Biochemist: The target is a dinitrogenase iron-molybdenum cofactor biosynthesis protein from Sulfuricurvum: MHQRIVFPTNEHHGLLSKRDAHFGRANFYTVVKIGADGTIEDVAVVKNEGHKESGCGGAVENICALGADALIVSGIGGSPLKGFAQKGLSVYYDNTSFNVQQSLLAFLDKQLPKMQPEMSCSHH

The starting binder is a nanobody: QVQLVESGGGLVQVGGSLRLSCVVSGSVFNWLFIGWYRQAPGKRREMVADINIRGGIKYAGSVKGRFTISRDNAKKTSYLQMNNVKPEDTGVYYCRLVYDEVYWGQGTQVTVSS

Predicted starting complex, target first:
Amino acid sequence: MHQRIVFPTNEHHGLLSKRDAHFGRANFYTVVKIGADGTIEDVAVVKNEGHKESGCGGAVENICALGADALIVSGIGGSPLKGFAQKGLSVYYDNTSFNVQQSLLAFLDKQLPKMQPEMSCSHH
Amino acid sequence: QVQLVESGGGLVQVGGSLRLSCVVSGSVFNWLFIGWYRQAPGKRREMVADINIRGGIKYAGSVKGRFTISRDNAKKTSYLQMNNVKPEDTGVYYCRLVYDEVYWGQGTQVTVSS
């Protein structure tokens, strides 16, 4: 499986970077490319240009423009989560890992829960 | 400044054995992966073997049962033991380290002769 995984980070030190709890306001996005054989092919650090003045959609657009398949967060609001789901980007929760390396290992070990947008109540 | 230096390449007869070493220099601690890739003429570079920080190991199917990867954290060294080599094992073998980023060595030639 070939994947690009995005980690919001405070630093530009690749896998050693401290994770940022605020995905939209993080200084950087650390992008990890996973090859079809499960190996790490590349680690890139992208500076966050900030979100657009038009509201919460700017961070969603900026992260999706990285070509990400997955985003690892310590928290996310319902609106951005729905935005990522509409663009086919999977969001995973990690509130324990200090740096990207720890979080990446947890993700590869399938230990991070996938976040789902709020379900409609149309069943009622 | 992280550097990887491979050694141990050379000529080996079909069915023989060869041991490659990769020494990591620089301020490197608790690297995530260290492994070996190879490239034959006209082919893409392919993973041969990889070992992670927790000791988990992966092998390419074409070398499984013949090659063994190991690491010595105190010496900052990875080894690739190549047994029962085949003509298809001929190529340039690269050491690869995943630490803060991905690093590559310069490569060492392995040539399997009949």
């Amino acid at each position: 499986m070939h994947q690009r995984i995005v980690f919001p980070t405070n630093e530009h030190h690749g896998l050693l970077s401290k994770r940022d709890a605020h995905f939209g306001r993080a200084n950087f996005y650390t992008v990890v490319k996973i090859g079809a054989d499960g190996t790490i092919e590349d680690v890139a650090v992208v500076k966050n240009e900030g979100h657009k003045e038009s509201g919460c959609g700017g961070a969603v657009e900026n992260i999706c423009a990285l070509g990400a398949d997955a985003l690892i967060v310590s928290g996310i609001g319902g609106s951005p989560l729905k935005g990522f789901a509409q663009k086919g980007l999977s969001v995973y929760y990690d509130n324990t890992s200090f740096n990207v390396q720890q979080s990446l290992l947890a993700f590869l070990d399938k230990q991070l829960p996938k976040m789902q947008p709020e379900m409609s109540c149309s069943h009622h | 400044q992280v550097q990887l230096v491979e050694s141990g390449g050379g000529l080996v007869q079909v069915g023989g054995s060869l041991r490659l070493s990769c020494v990591v220099s620089g301020s490197v601690f608790n690297w995530l992966f260290i492994g070996w890739y190879r490239q034959a003429p006209g082919k893409r570079r392919e993973m041969v073997a990889d070992i992670n920080i927790r000791g988990g190991i992966k092998y390419a199917g074409s070398v499984k049962g013949r090659f063994t990867i190991s690491r010595d954290n105190a010496k900052k060294t990875s080894y690739l033991q190549m047994n029962n080599v085949k003509p298809e094992d001929t190529g340039v073998y690269y050491c690869r380290l995943v630490y803060d980023e991905v690093y590559w060595g310069q490569g060492t030639q392995v040539t399997v002769s009949s």

Where do they meet?

Structural biologist: At target Leu15 and Leu16, the stretch from Asp37 to Val43, and a helix bearing Gln101, Leu105 and Asp109. All structures and outcomes here are computed predictions, not measurements. Nanobody numbering is sequential.

Biochemist: What does arginine in place of Phe33, in CDR1, do?

Structural biologist: Computed binding drops sharply. The ring rests against target Ile40, and with arginine no reliable pose emerges. Losing that hydrophobic contact may be costly in this setting.

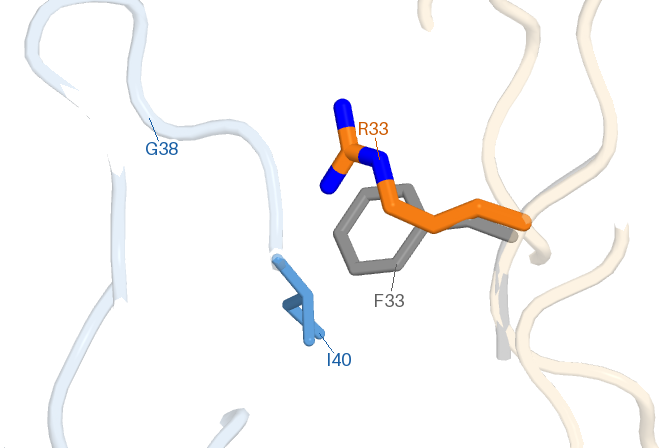
Arginine (orange) in place of Phe33 (gray), with target Gly38 and Ile40 (blue). The close-ups each come from a single predicted structure, whose polar contacts are dashed; the description keeps to bonds found in a majority of the models.

Biochemist: And aspartate in place of Val98, in CDR3?

Structural biologist: That design is far less likely to bind, by the model. Valine also lies against target Ile40, and the swap leaves the placement uncertain, plausibly because burying a charge there is expensive.

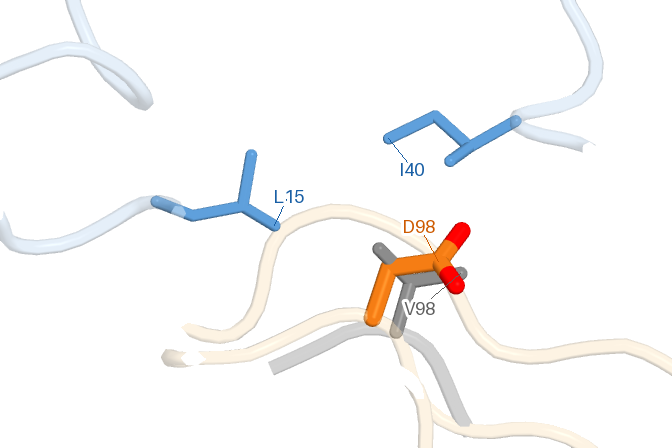
Aspartate in place of Val98, with target Leu15 and Ile40.

Biochemist: Next door, asparagine in place of Tyr99?

Structural biologist: Computed binding falls steeply, with no convincing complex. Tyrosine covers target Leu16, which a small polar amide probably cannot do.

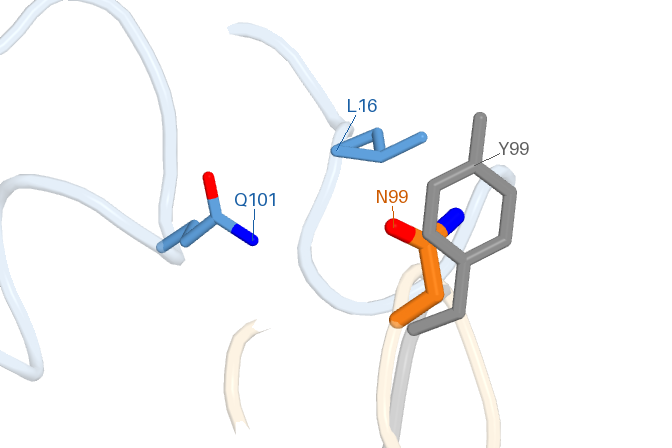
Asparagine in place of Tyr99, with target Leu16 and Gln101.

Biochemist: How about isoleucine in place of Arg54, in CDR2?

Structural biologist: Computed binding goes far down, so the start remains the running best. Arginine leans on target Leu105 and forms a salt bridge with Asp109. Isoleucine cannot pair charges, which may explain why no pose settles.

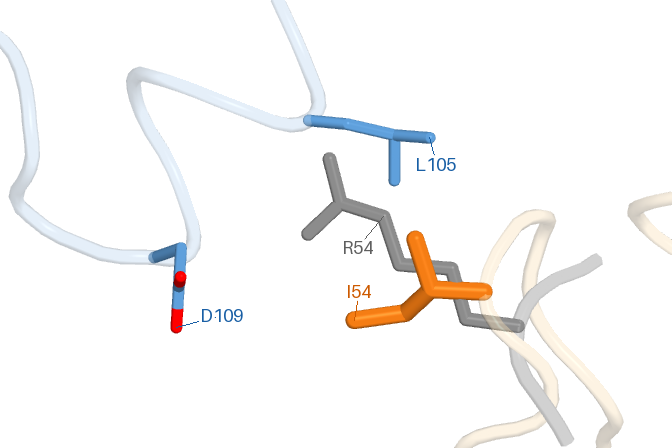
Isoleucine in place of Arg54, with target Leu105 and Asp109.

Biochemist: And arginine in place of Glu101, in CDR3?

Structural biologist: Computed binding rises sharply, making this the running best. Either side chain only grazes target Val43, but the nanobody shifts. Its Asn30, Phe33 and Asn52 gain contacts with target Leu16, Leu15 and Gly38, respectively, while its Leu32 leaves target Leu105, Tyr99 leaves target Leu16, and Asp100 loses a backbone hydrogen bond to target Leu15. Positive charge may suit the acidic target Glu41 and Asp42, though no new salt bridge supports that.

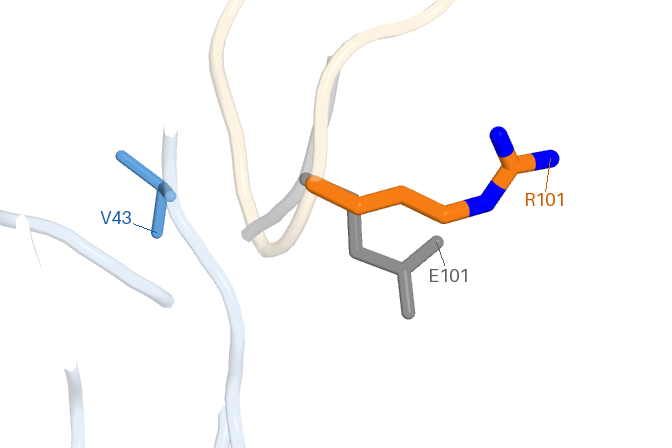
Arginine in place of Glu101, with target Val43 and the old binder overlaid on the new pose.

Biochemist: From there, aspartate in place of Phe29, in CDR1?

Structural biologist: It is less likely to bind, by the model. The ring touches target His13, whereas aspartate finds no lasting partner. The pose shifts and the nanobody's new Asn30, Phe33 and Asn52 contacts disappear, suggesting the ring supports that arrangement.

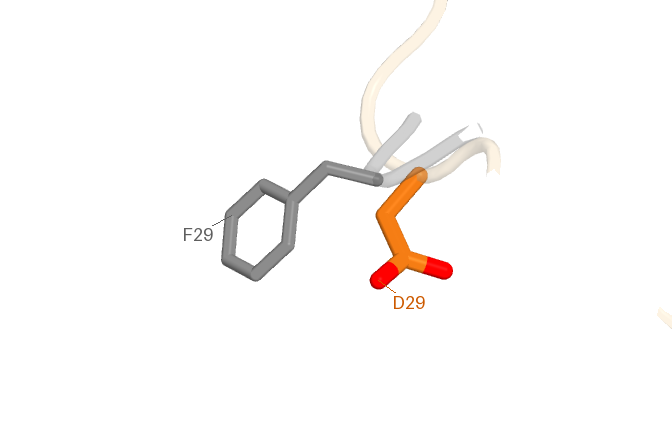
Aspartate in place of Phe29, with the old binder overlaid on the new pose.

Biochemist: What about tyrosine in place of Ile53, in CDR2?

Structural biologist: Computed binding goes down. Isoleucine nestles among target residues including Leu15, Ile34, Ile40 and Leu104, and makes a backbone hydrogen bond with Gly38. Tyrosine keeps target Ile40 and reaches Leu108, but loses Leu15, Ile34, Leu104 and that bond. The ring seems too bulky for the hollow.

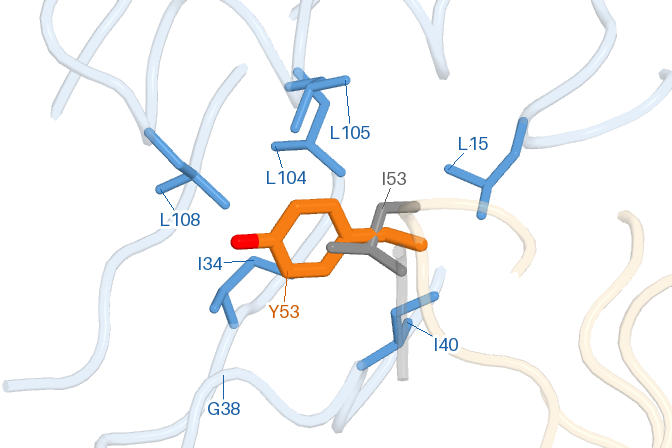
Tyrosine in place of Ile53, with target Leu15, Ile34, Gly38, Ile40, Leu104, Leu105 and Leu108.

Biochemist: Suppose we combine threonine in place of Asp50 and tyrosine in place of Arg54, in CDR2, with threonine in place of Val102, in CDR3?

Structural biologist: Binding becomes far less likely, by the model, with no dependable pose. Asp50 and Val102 only brush the target, so losing Arg54's salt bridge to target Asp109 is a suspect, but the swaps cannot be separated.

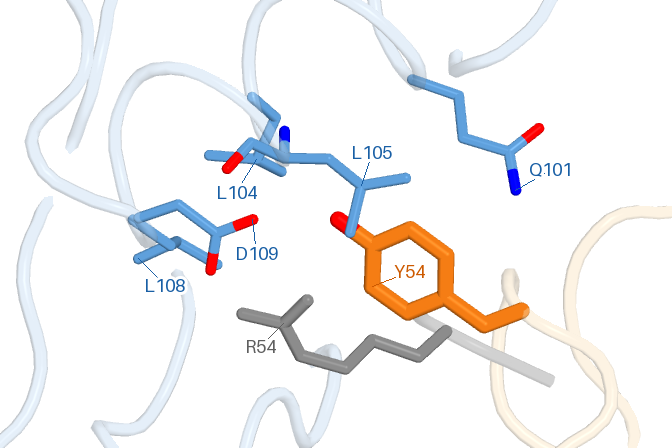
Tyrosine in place of Arg54, overlaid on the earlier pose, with target Gln101, Leu104, Leu105, Leu108 and Asp109.

Biochemist: And histidine in place of Arg96, in CDR3?

Structural biologist: Computed binding goes up, and the swap joins Arg101 in the running best. Both side chains hydrogen-bond to the backbone of target Ile40. The pose shifts again: binder Asn30 trades target Leu16 for a backbone hydrogen bond to target Gln101, and binder Leu32 settles against target Gln101 and Leu104. Perhaps the shorter histidine allows better seating while keeping its bond.

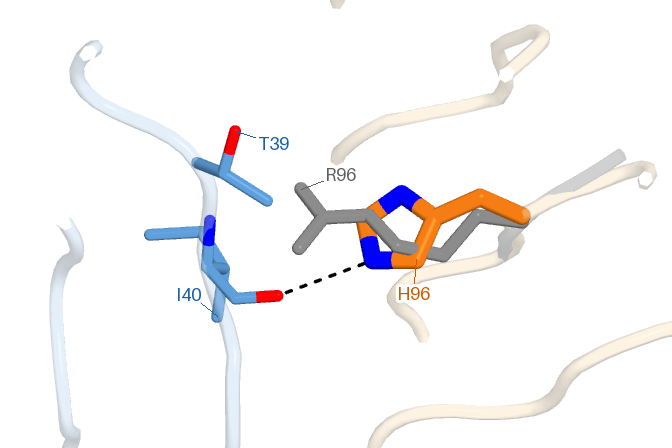
Histidine in place of Arg96, with target Thr39 and Ile40 and the old binder overlaid on the new pose.

Biochemist: What about aspartate in place of Phe29, arginine in place of Phe33 and, in CDR2, serine in place of Gly56?

Structural biologist: This design is more likely to bind, by the model, and all three enter the running best. Positions 29 and 56 make no persistent contact before or after. Phe33 touches target Ile40 and Leu108; arginine keeps Ile40 and adds a hydrogen bond to the backbone of target Gly38. No swap can take sole credit. Two are unfavorable alone in earlier designs, so context apparently matters: here Phe29 has already left target His13.

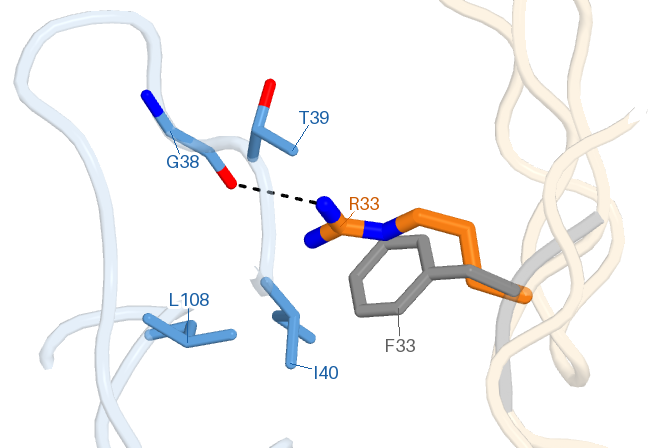
Arginine in place of Phe33, with target Gly38, Thr39, Ile40 and Leu108.

Biochemist: How does arginine in place of Tyr99 fare?

Structural biologist: There is a large fall in computed binding. Tyrosine is back against target Leu16 in the running best, while arginine merely skims it and target Leu15 and Gln101. Like asparagine, it seems a poor substitute for an aromatic face.

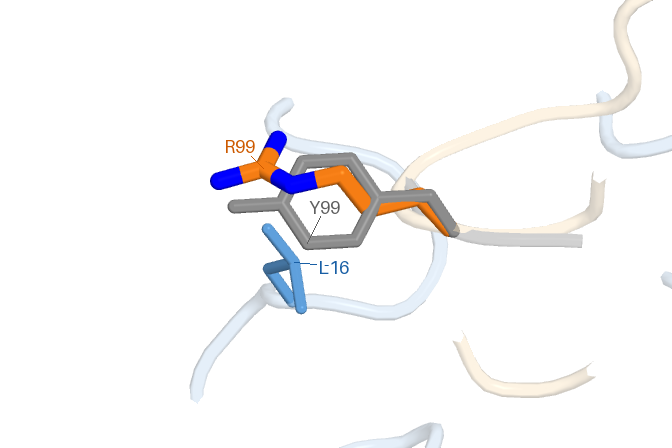
Arginine in place of Tyr99, with target Leu16.

Biochemist: And phenylalanine in place of Leu32, in CDR1?

Structural biologist: The model makes binding much less likely. Leucine fits against target Gln101, Leu104 and Leu105, but phenylalanine holds no steady contact. Binder Arg33 also loses target Gly38 and Ile40, although CDR2 gains contacts. The rigid ring probably fits the helix poorly.

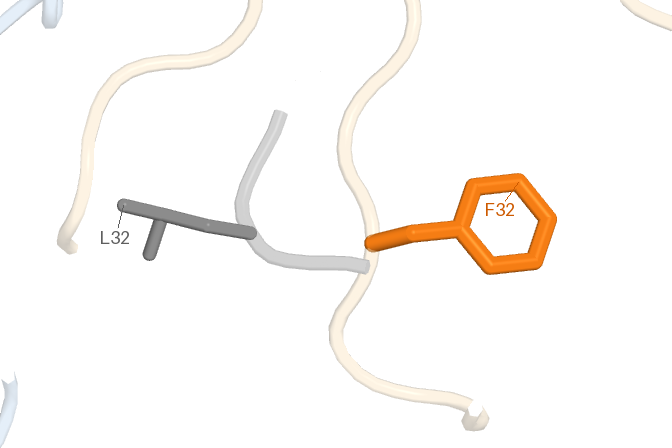
Phenylalanine in place of Leu32, with the old binder overlaid on the new pose.

Biochemist: Together, asparagine in place of Leu32, tryptophan in place of Arg33 and, in CDR3, tryptophan in place of Asp100?

Structural biologist: Computed binding plunges, leaving no trustworthy pose. This changes the helix contact, the partner of target Gly38, and Asp100, which touches target Leu16 and pairs backbones with Leu15. Any of them could be responsible.

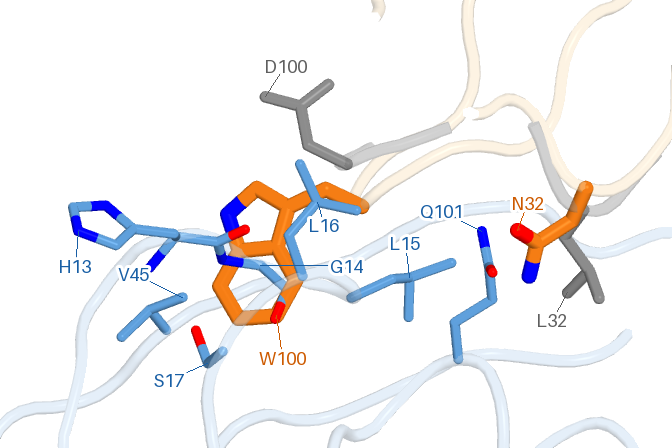
Tryptophan in place of Asp100 and asparagine in place of Leu32, overlaid on the earlier pose, with target residues including Leu15, Leu16 and Gln101.

Biochemist: What does serine in place of Val98 do?

Structural biologist: It sends computed binding far down. Serine scarcely reaches target Ile40, where valine sits snugly; binder Arg33 also loses that residue, and binder Leu32 loses target Leu104. Taken with aspartate, this suggests a need for nonpolar bulk.

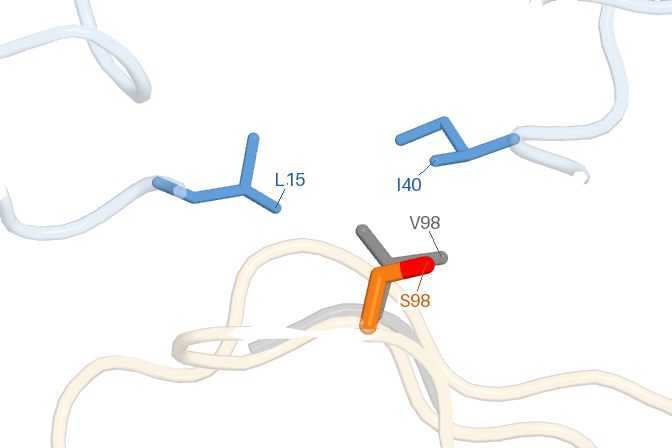
Serine in place of Val98, with target Leu15 and Ile40.

Biochemist: And valine in place of Leu32?

Structural biologist: That is far less likely to bind, by the model. Valine retains target Gln101 and Leu105 but misses Leu104, and binder Arg54 comes off target Leu105. With valine apparently too short and phenylalanine too bulky, shape seems to matter alongside hydrophobicity.

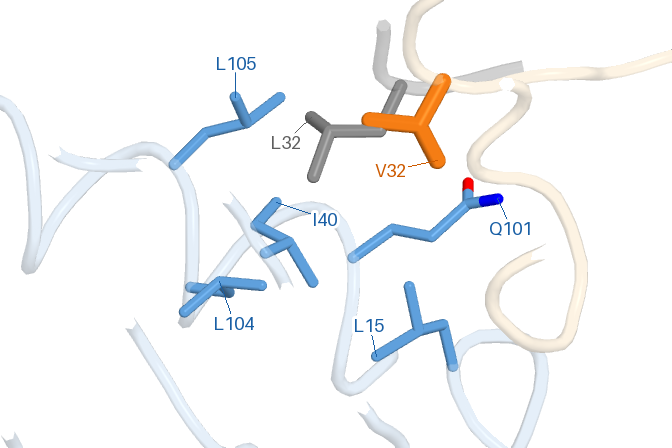
Valine in place of Leu32, with target Leu15, Ile40, Gln101, Leu104 and Leu105.

Biochemist: How about glycine in place of Arg33?

Structural biologist: Computed binding drops heavily. Arginine's contacts with target Gly38 and Ile40 vanish, and binder Leu32 leaves target Leu104 and Leu105 for Leu15. Glycine may loosen CDR1 as well as removing a side chain.

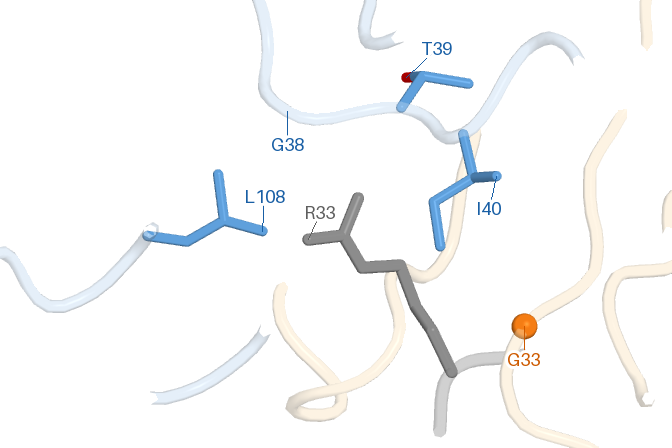
Glycine in place of Arg33, with target Gly38, Thr39, Ile40 and Leu108.

Biochemist: Which design is best overall?

Structural biologist: The one carrying Asp29, Arg33, Ser56, His96 and Arg101. By the model, it has a confident interface and is far more likely to bind than the start: QVQLVESGGGLVQVGGSLRLSCVVSGSVDNWLRIGWYRQAPGKRREMVADINIRGSIKYAGSVKGRFTISRDNAKKTSYLQMNNVKPEDTGVYYCHLVYDRVYWGQGTQVTVSS

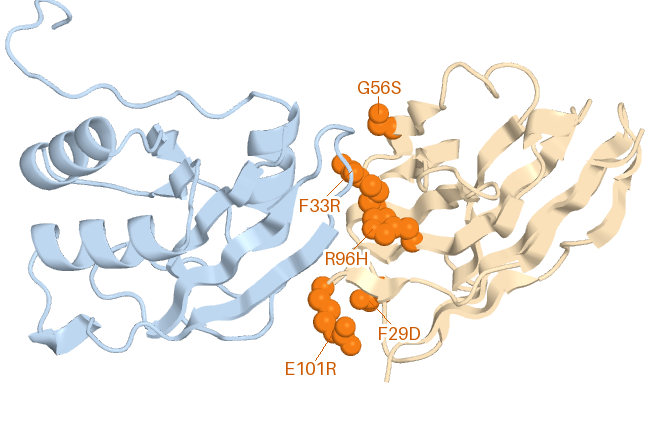
The final complex, with the target pale blue, the binder pale orange and side chains differing from the start as orange spheres.

Biochemist: So what does this target want from a binder?

Structural biologist: The predictions favor closely fitted hydrophobic contacts: leucine at binder position 32 against the helix, valine at 98 on target Ile40, and tyrosine at 99 on target Leu16. Around these they favor polar anchors, with Arg54 pairing with target Asp109, His96 bonding to the backbone of target Ile40 and, in the final context, Arg33 reaching target Gly38. The modelled interface also keeps hydrogen bonds from framework Tyr37 to target Thr39 and from the binder's Asp100 backbone to target Leu15. Arginine is preferred to glutamate at binder position 101, despite little contact.

They disfavor small polar or charged replacements at 98 and 99, valine or phenylalanine at 32, tyrosine at 53, glycine at 33, and losing the positive charge at 54.